# Substitutions in a nanobody against Psb28

The target was the photosystem II reaction center protein Psb28 from Prochlorococcus marinus.

Target sequence: MTANKTAKIQFYEGTDEPVVPEIRLTRSKDGTSGQALFQFEKPQALSSITDGEITGMRMIDAEGEILTREVKVKFVDGEPIFLEAVYIWKSTSDFDRFMRFANSYAKSNGLGYSEKK

Starting nanobody, numbered sequentially along the chain: EVQLLESGGGEVQPGGSLRLSCAASGFTFSANDMSWYRQAPGKQREWVSYIKSDGGTDYAESVKGRFTISRDNAKNTLYLQMSSLRAEDTAVYYCAKNPGKGPDDDFYETFGVWGQGTLVTVKP

The two are predicted to dock like this:
Amino acid sequence: MTANKTAKIQFYEGTDEPVVPEIRLTRSKDGTSGQALFQFEKPQALSSITDGEITGMRMIDAEGEILTREVKVKFVDGEPIFLEAVYIWKSTSDFDRFMRFANSYAKSNGLGYSEKK
Amino acid sequence: EVQLLESGGGEVQPGGSLRLSCAASGFTFSANDMSWYRQAPGKQREWVSYIKSDGGTDYAESVKGRFTISRDNAKNTLYLQMSSLRAEDTAVYYCAKNPGKGPDDDFYETFGVWGQGTLVTVKP
Repeated sequence: MTANKTAKIQFYEGTDEPVVPEIRLTRSKDGTSGQALFQFEKPQALSSITDGEITGMRMIDAEGEILTREVKVKFVDGEPIFLEAVYIWKSTSDFDRFMRFANSYAKSNGLGYSEKK
Repeated sequence: EVQLLESGGGEVQPGGSLRLSCAASGFTFSANDMSWYRQAPGKQREWVSYIKSDGGTDYAESVKGRFTISRDNAKNTLYLQMSSLRAEDTAVYYCAKNPGKGPDDDFYETFGVWGQGTLVTVKP
């Protein structure tokens, strides 16, 4: 298929991450702030084919880029299995912008959305 | 590619039992928390139970004491043993790689992989 996904995630500039994460959102009680936790299992960014240290995660869509630098490797039984990234928003505008990315990304990657409220 | 395939649904009389299975592939099953959800006709999908990778479990109040979640990491399979079934348990049951809910979680939204579901019908 010649059409590329519009919404994508990169840990290295220019390199799309093909592994699709689990994404969990937590919102403050007043709804004005919150966070999204991305959990990637064995993403390509952790493979031995990359030389650099991962210092951030880029969320890219047609509107531009959202960046977080809160990225950590999580080990299970001494092996680097998960890469976790946290994006924090502090306003309803930032949340709305994030949700446009997340919905586009989920649609392109077959993720199902579940909302409790 | 992550795949989840539910099975074991069917028709059962009130008070009956069923065991649902979810065959998982495309990810490290033993390292992941797993959940069951259900969706009755005309209703929103609701959380039923989770089981953590370390074996910790919890249940929605409506099913506590009647349903048991378990996992077999050697077979990459998640189970839901349902007992004392009631008409209100009629729903399509889904397993999920994303737990979505825990006993201490704030309200939140999730994006994750879902299976096609298996229908459980408890006859009146």

All structures and binding outcomes described here were computed, not measured.

Design 1. F27K put a lysine in CDR1 of the binder, where phenylalanine had only grazed target E41. The verdict on predicted binding was a loss, so the starting sequence remained the working design. The variant could not be placed on the target with confidence. So faint a contact hardly explained the loss, and the ring may instead have helped CDR1 hold its shape.

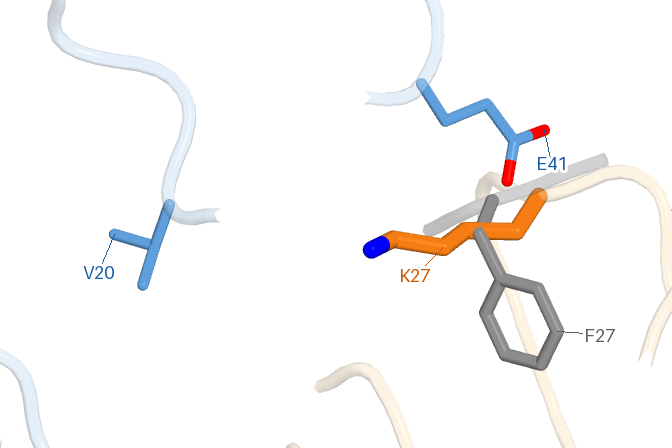
F27K near target V20 and E41, with the old side chain in gray, the new one in orange and target residues in blue. These views use one predicted model apiece and draw its polar contacts as dashes; the text counts only contacts that most of the models share.

Design 2. K97Y replaced a lysine at the base of CDR3 that lay at the edge of contact with target E22 and E41. It was worth a look because it impaired predicted binding, and it was not kept. No reliable binding arrangement emerged. A positive charge probably suited the two nearby glutamates, although the bulk of tyrosine could also have disturbed the loop.

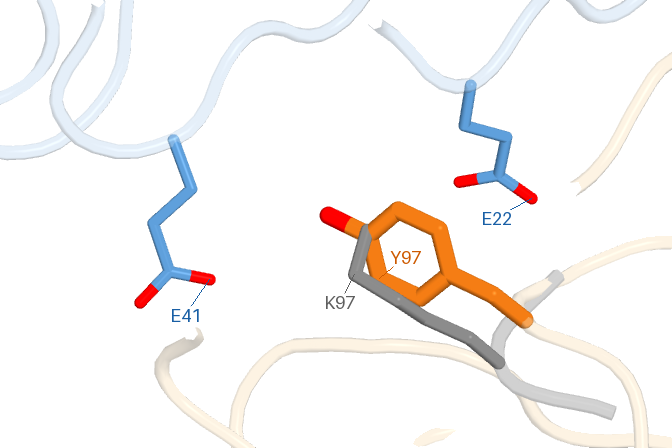
K97Y with target E22 and E41.

Design 3. F107G removed a CDR3 ring that had brushed target L25, R27, K116 and K117. I called it neutral for predicted binding, and the working design stayed the same. The glycine lay loosely against target R24 and S114. Binder Q44 gained contacts with target K116, while binder E109 stopped packing against target Y113 and E115. The ring apparently contributed little, or these shifts offset its loss.

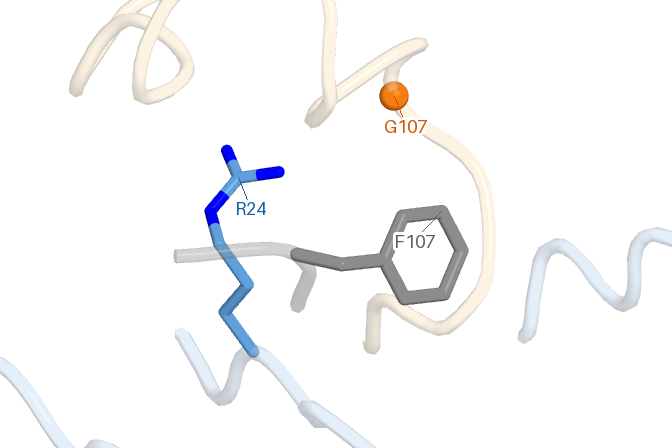
F107G near target R24, with the old binder laid onto the new pose.

Design 4. A31F+G100P+G112S altered CDR1 and CDR3 together. Binder A31 had rested against target F82, G100 had made no lasting contact, and binder G112 had shared a backbone hydrogen bond with the target's own G112. The variant outperformed the working design in predicted binding and replaced it. F31 spread across target V76, I81 and F82, P100 just reached target Q39, and S112 kept the backbone bond while adding contact with target E22. An aromatic ring plausibly covered that hydrophobic patch better than a methyl group, and proline may have stiffened CDR3, but none of the three was tested alone.

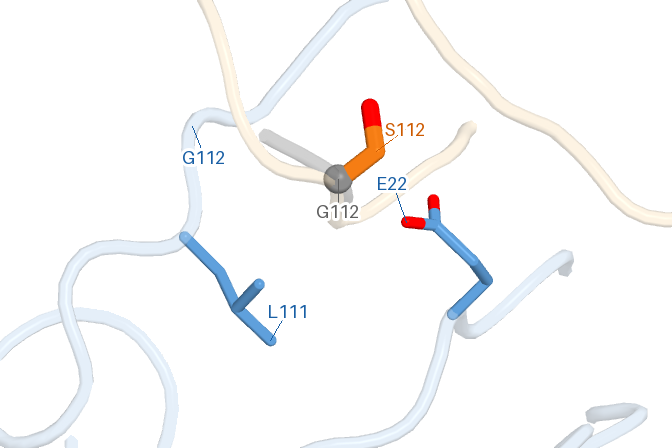
Binder G112S with target E22, L111 and G112.

Design 5. T28K+E109G+T110L replaced three polar residues. In CDR1, T28 had hydrogen-bonded to target E41. In CDR3, E109 had paired with the backbone of target L25, formed a salt bridge with target R27 and hydrogen-bonded to target Y113, while T110 had touched target R24 and bonded to target S114. The modelled grip loosened sharply, and the variant was dropped. With no dependable structure of the complex, the cause stayed uncertain. Losing several polar side-chain contacts at once was a reasonable explanation, and glycine may also have made the paired backbone too flexible.

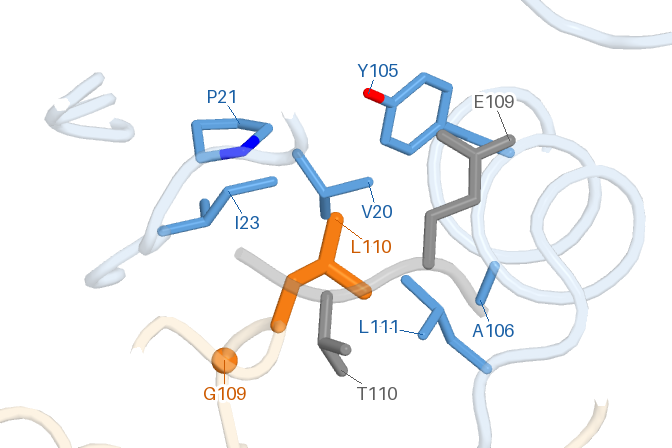
T110L and E109G, with the old binder laid onto the new pose, near target V20, P21, I23, Y105, A106 and L111.

Design 6. N32D+D106W+Y108T again involved both loops. Binder N32 had hydrogen-bonded to target E41, and D106 had skimmed target K117. Binder Y108 had lain against target R24, T26 and K116, pairing with the backbone of the last. The combination was predicted to be a major setback and was discarded. It gave no trustworthy pose. Aspartate may have been repelled by target E41, and threonine offered far less packing surface than tyrosine, but neither effect could be separated from that of the added tryptophan.

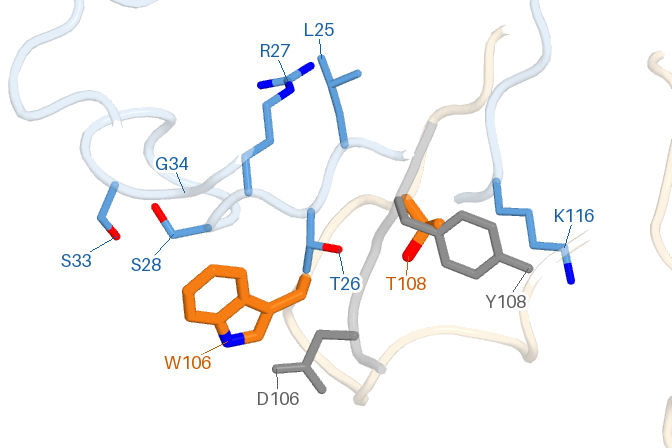
Y108T and D106W with target residues including L25, T26, R27 and K116.

Design 7. N32Y changed only the CDR1 asparagine that hydrogen-bonded to target E41. The computed verdict was a gain, and Y32 joined the working design. Tyrosine still made a hydrogen bond to that glutamate and now packed against it as well. Because this was a single substitution, the credit was clear, and the likely reason was extra contact surface with no sacrifice of the polar interaction.

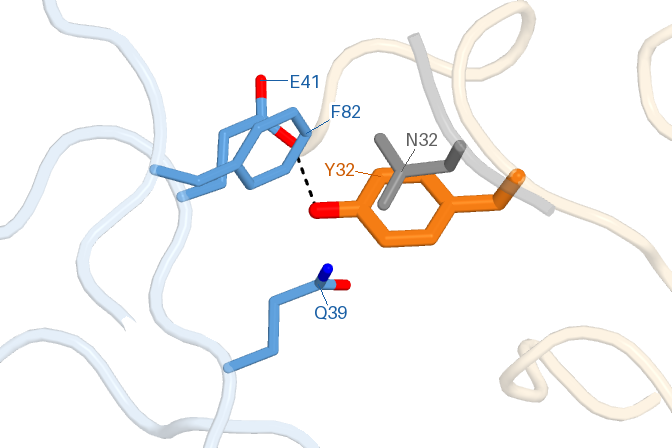
N32Y with target Q39, E41 and F82.

Design 8. P99F+F107D changed two CDR3 residues. P99 had leaned on target R24, while F107 had made only glancing contact with target T26, K116 and K117. The pair deserved attention because it improved predicted binding, and both substitutions were carried forward. F99 lay across target E22, I23, R24 and L37, and D107 settled against target K117. The new ring probably covered more of the target's strand surface, while aspartate suited a lysine-rich neighborhood. Their separate shares were unknown, though design 3 had already suggested that the ring at binder position 107 was dispensable.

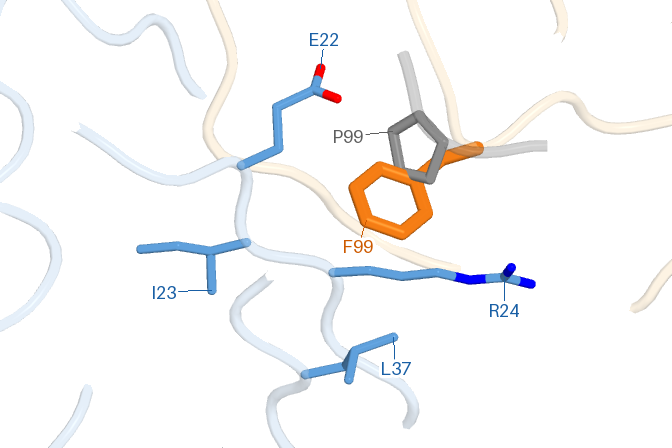
P99F with target E22, I23, R24 and L37.

Design 9. K101L+D105G+T110G lay entirely within CDR3. K101 had packed against target K116 and K117, D105 had lacked a steady partner, and T110 had touched target K116 while pairing with the backbone of target S114. I called this set a winner for predicted binding, and it became the working design. L101 met target F82, G105 grazed target K116, and G110 preserved the backbone bond. Beyond the loop, binder W47 packed against target K116, binder D58 formed a salt bridge with that lysine, and binder Y37 bonded to the backbone of target E115. Removing a positive charge from beside two lysines, along with trimming side chains, may have let the target's C-terminal segment settle against the body of the nanobody.

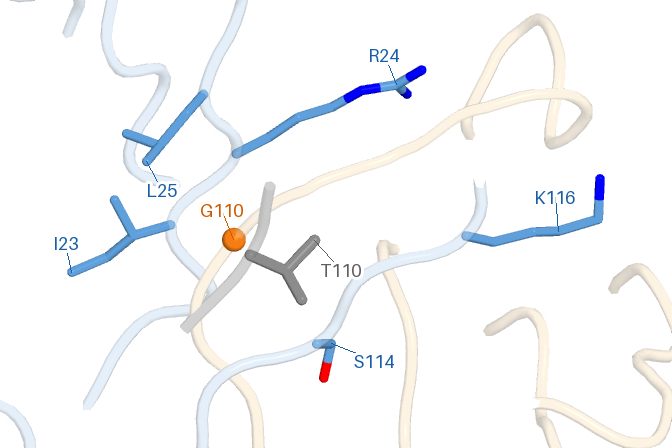
T110G with target I23, R24, L25, S114 and K116.

Design 10. D58E lengthened the CDR2 side chain that formed the salt bridge with target K116. The variant's predicted binding paralleled that of the working design, so D58 stayed. Glutamate kept the bridge and added packing against the lysine, but hydrogen bonds from binder Y37 and D106 to the target disappeared. Either acid seemed able to serve here.

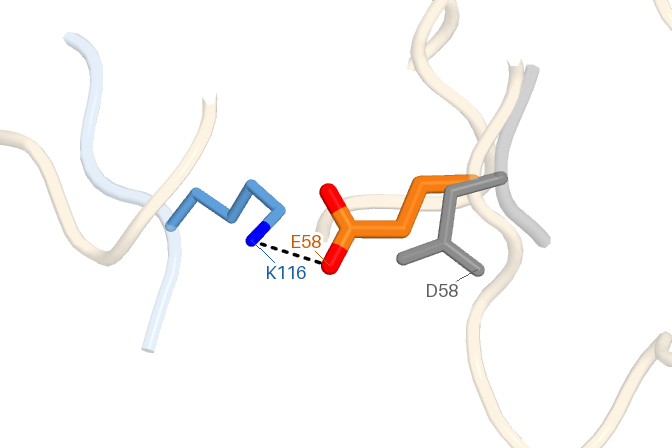
D58E with target K116.

Design 11. F99W+D104P+S112H returned to CDR3. F99 had covered target E22, I23 and R24, D104 had scarcely reached target R24, and S112 had hydrogen-bonded to target G112 and S114. The predicted grip loosened, and the working design was retained. W99 extended to target L37 and Q39, P104 remained peripheral, and H112 kept both bonds. However, binder Y37, W47 and D58 lost their contacts with target E115 and K116, which may have outweighed the broader reach of tryptophan.

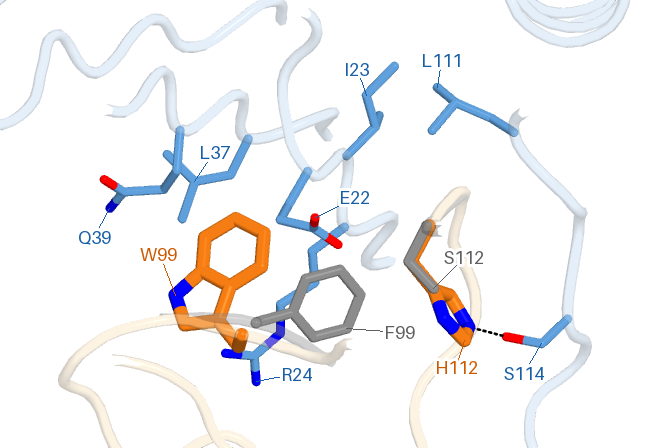
F99W and S112H with target E22, I23, R24, L37, Q39, L111 and S114.

Design 12. N98S+P100G+S112H paired the same histidine with different CDR3 substitutions. N98 had lightly touched target E22, P100 had packed against target Q39 and F82, and S112 had bonded to target G112 and S114. This was likely a setback, going by the prediction, and it was not adopted. S98 and H112 kept their predecessors' contacts, while G100 traded packing for a backbone hydrogen bond to target Q39. The contacts of binder Y37, W47 and D58 vanished again. That repetition cast suspicion on the shared histidine without proving its role, since losing the rigid proline could also have mattered.

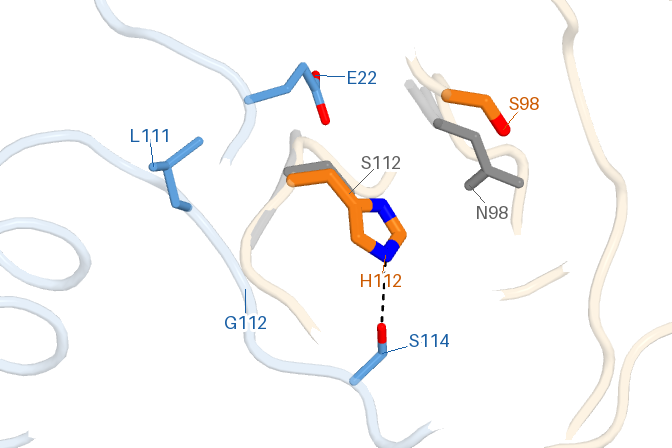
S112H and N98S with target E22, L111, G112 and S114.

Design 13. F99Q+L101E+G110L altered three CDR3 contacts. F99 had lain over target E22, I23 and R24, L101 had rested on target F82, and G110 had paired with the backbone of target S114. The predicted verdict was a heavy loss, and the variant was set aside. Q99 hydrogen-bonded to target E22 and R24 but no longer covered I23, and E101 left target F82. L110 kept the backbone bond and touched target R24. Polar side chains were probably poor replacements for hydrophobic packing. Leucine at binder position 110 had also accompanied a large loss in design 5, but was never isolated.

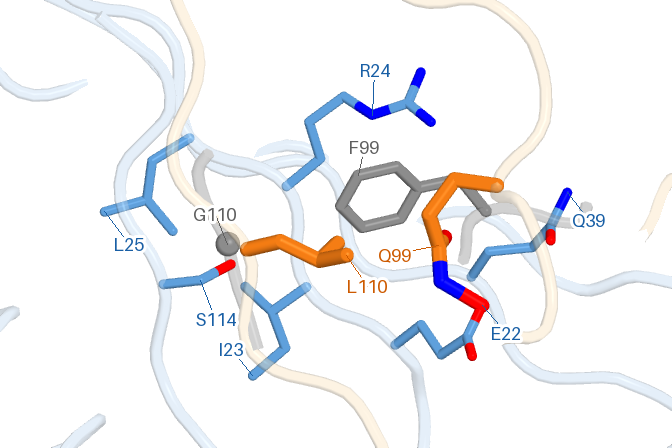
G110L and F99Q with target E22, I23, R24, L25, Q39 and S114.

Design 14. Y32W+E109Y+F111K spanned CDR1 and CDR3. Y32 had engaged target E41, and E109 had held target L25, R27 and Y113. F111 had paired with the backbone of target I23, its ring nestled among target I23, M99, A102, A106, L111 and Y113. The combination merited a look because it greatly impaired predicted binding, and it was rejected. The nanobody adopted a different pose, with Y109 occupying much of the former F111 site and K111 touching only target L111. W32 still bonded to target E41. The cost of burying a charge in a hydrophobic pocket probably encouraged the rearrangement, though the other substitutions may have contributed.

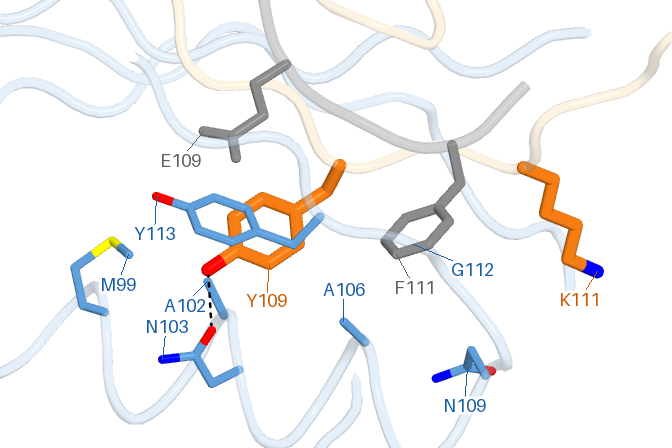
E109Y and F111K, with the old binder laid onto the new pose, near target residues including M99, A102, N103, A106 and Y113.

The best overall was design 9, which carried A31F+N32Y+P99F+G100P+K101L+D105G+F107D+T110G+G112S. It was predicted to bind far better than the start, and its interface was modelled with confidence.

Final sequence: EVQLLESGGGEVQPGGSLRLSCAASGFTFSFYDMSWYRQAPGKQREWVSYIKSDGGTDYAESVKGRFTISRDNAKNTLYLQMSSLRAEDTAVYYCAKNFPLGPDGDDYEGFSVWGQGTLVTVKP

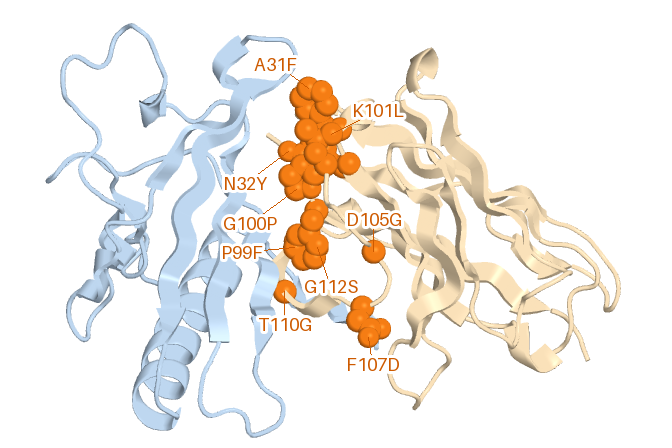
The whole final complex, with the target in pale blue, the binder in pale orange and side chains that differ from the start as orange spheres.

Against Psb28, the predictions favored a CDR3 whose residues 108 to 112 paired backbone to backbone with target I23, L25, G112, S114 and K116. Within that stretch, binder F111 filled the hydrophobic pocket, E109 met target R27, and Y108 supplied aromatic packing, with small residues at 110 and 112. They also favored hydrophobic binder residues at 31, 100 and 101 around target F82, and phenylalanine at 99 over target E22 to R24. Binder T28 and Y32 provided hydrogen bonds to target E41, binder K97 complemented target E22, and either acid at binder position 58 matched target K116.

The predictions argued against lysine at binder position 27 and tyrosine at 97. With less certainty, because the substitutions came in groups, they also disfavored an acid at 32, polar or charged replacements at 99, 101 and 111, smaller side chains at 108 and 109, and bulky ones at 110 and 112.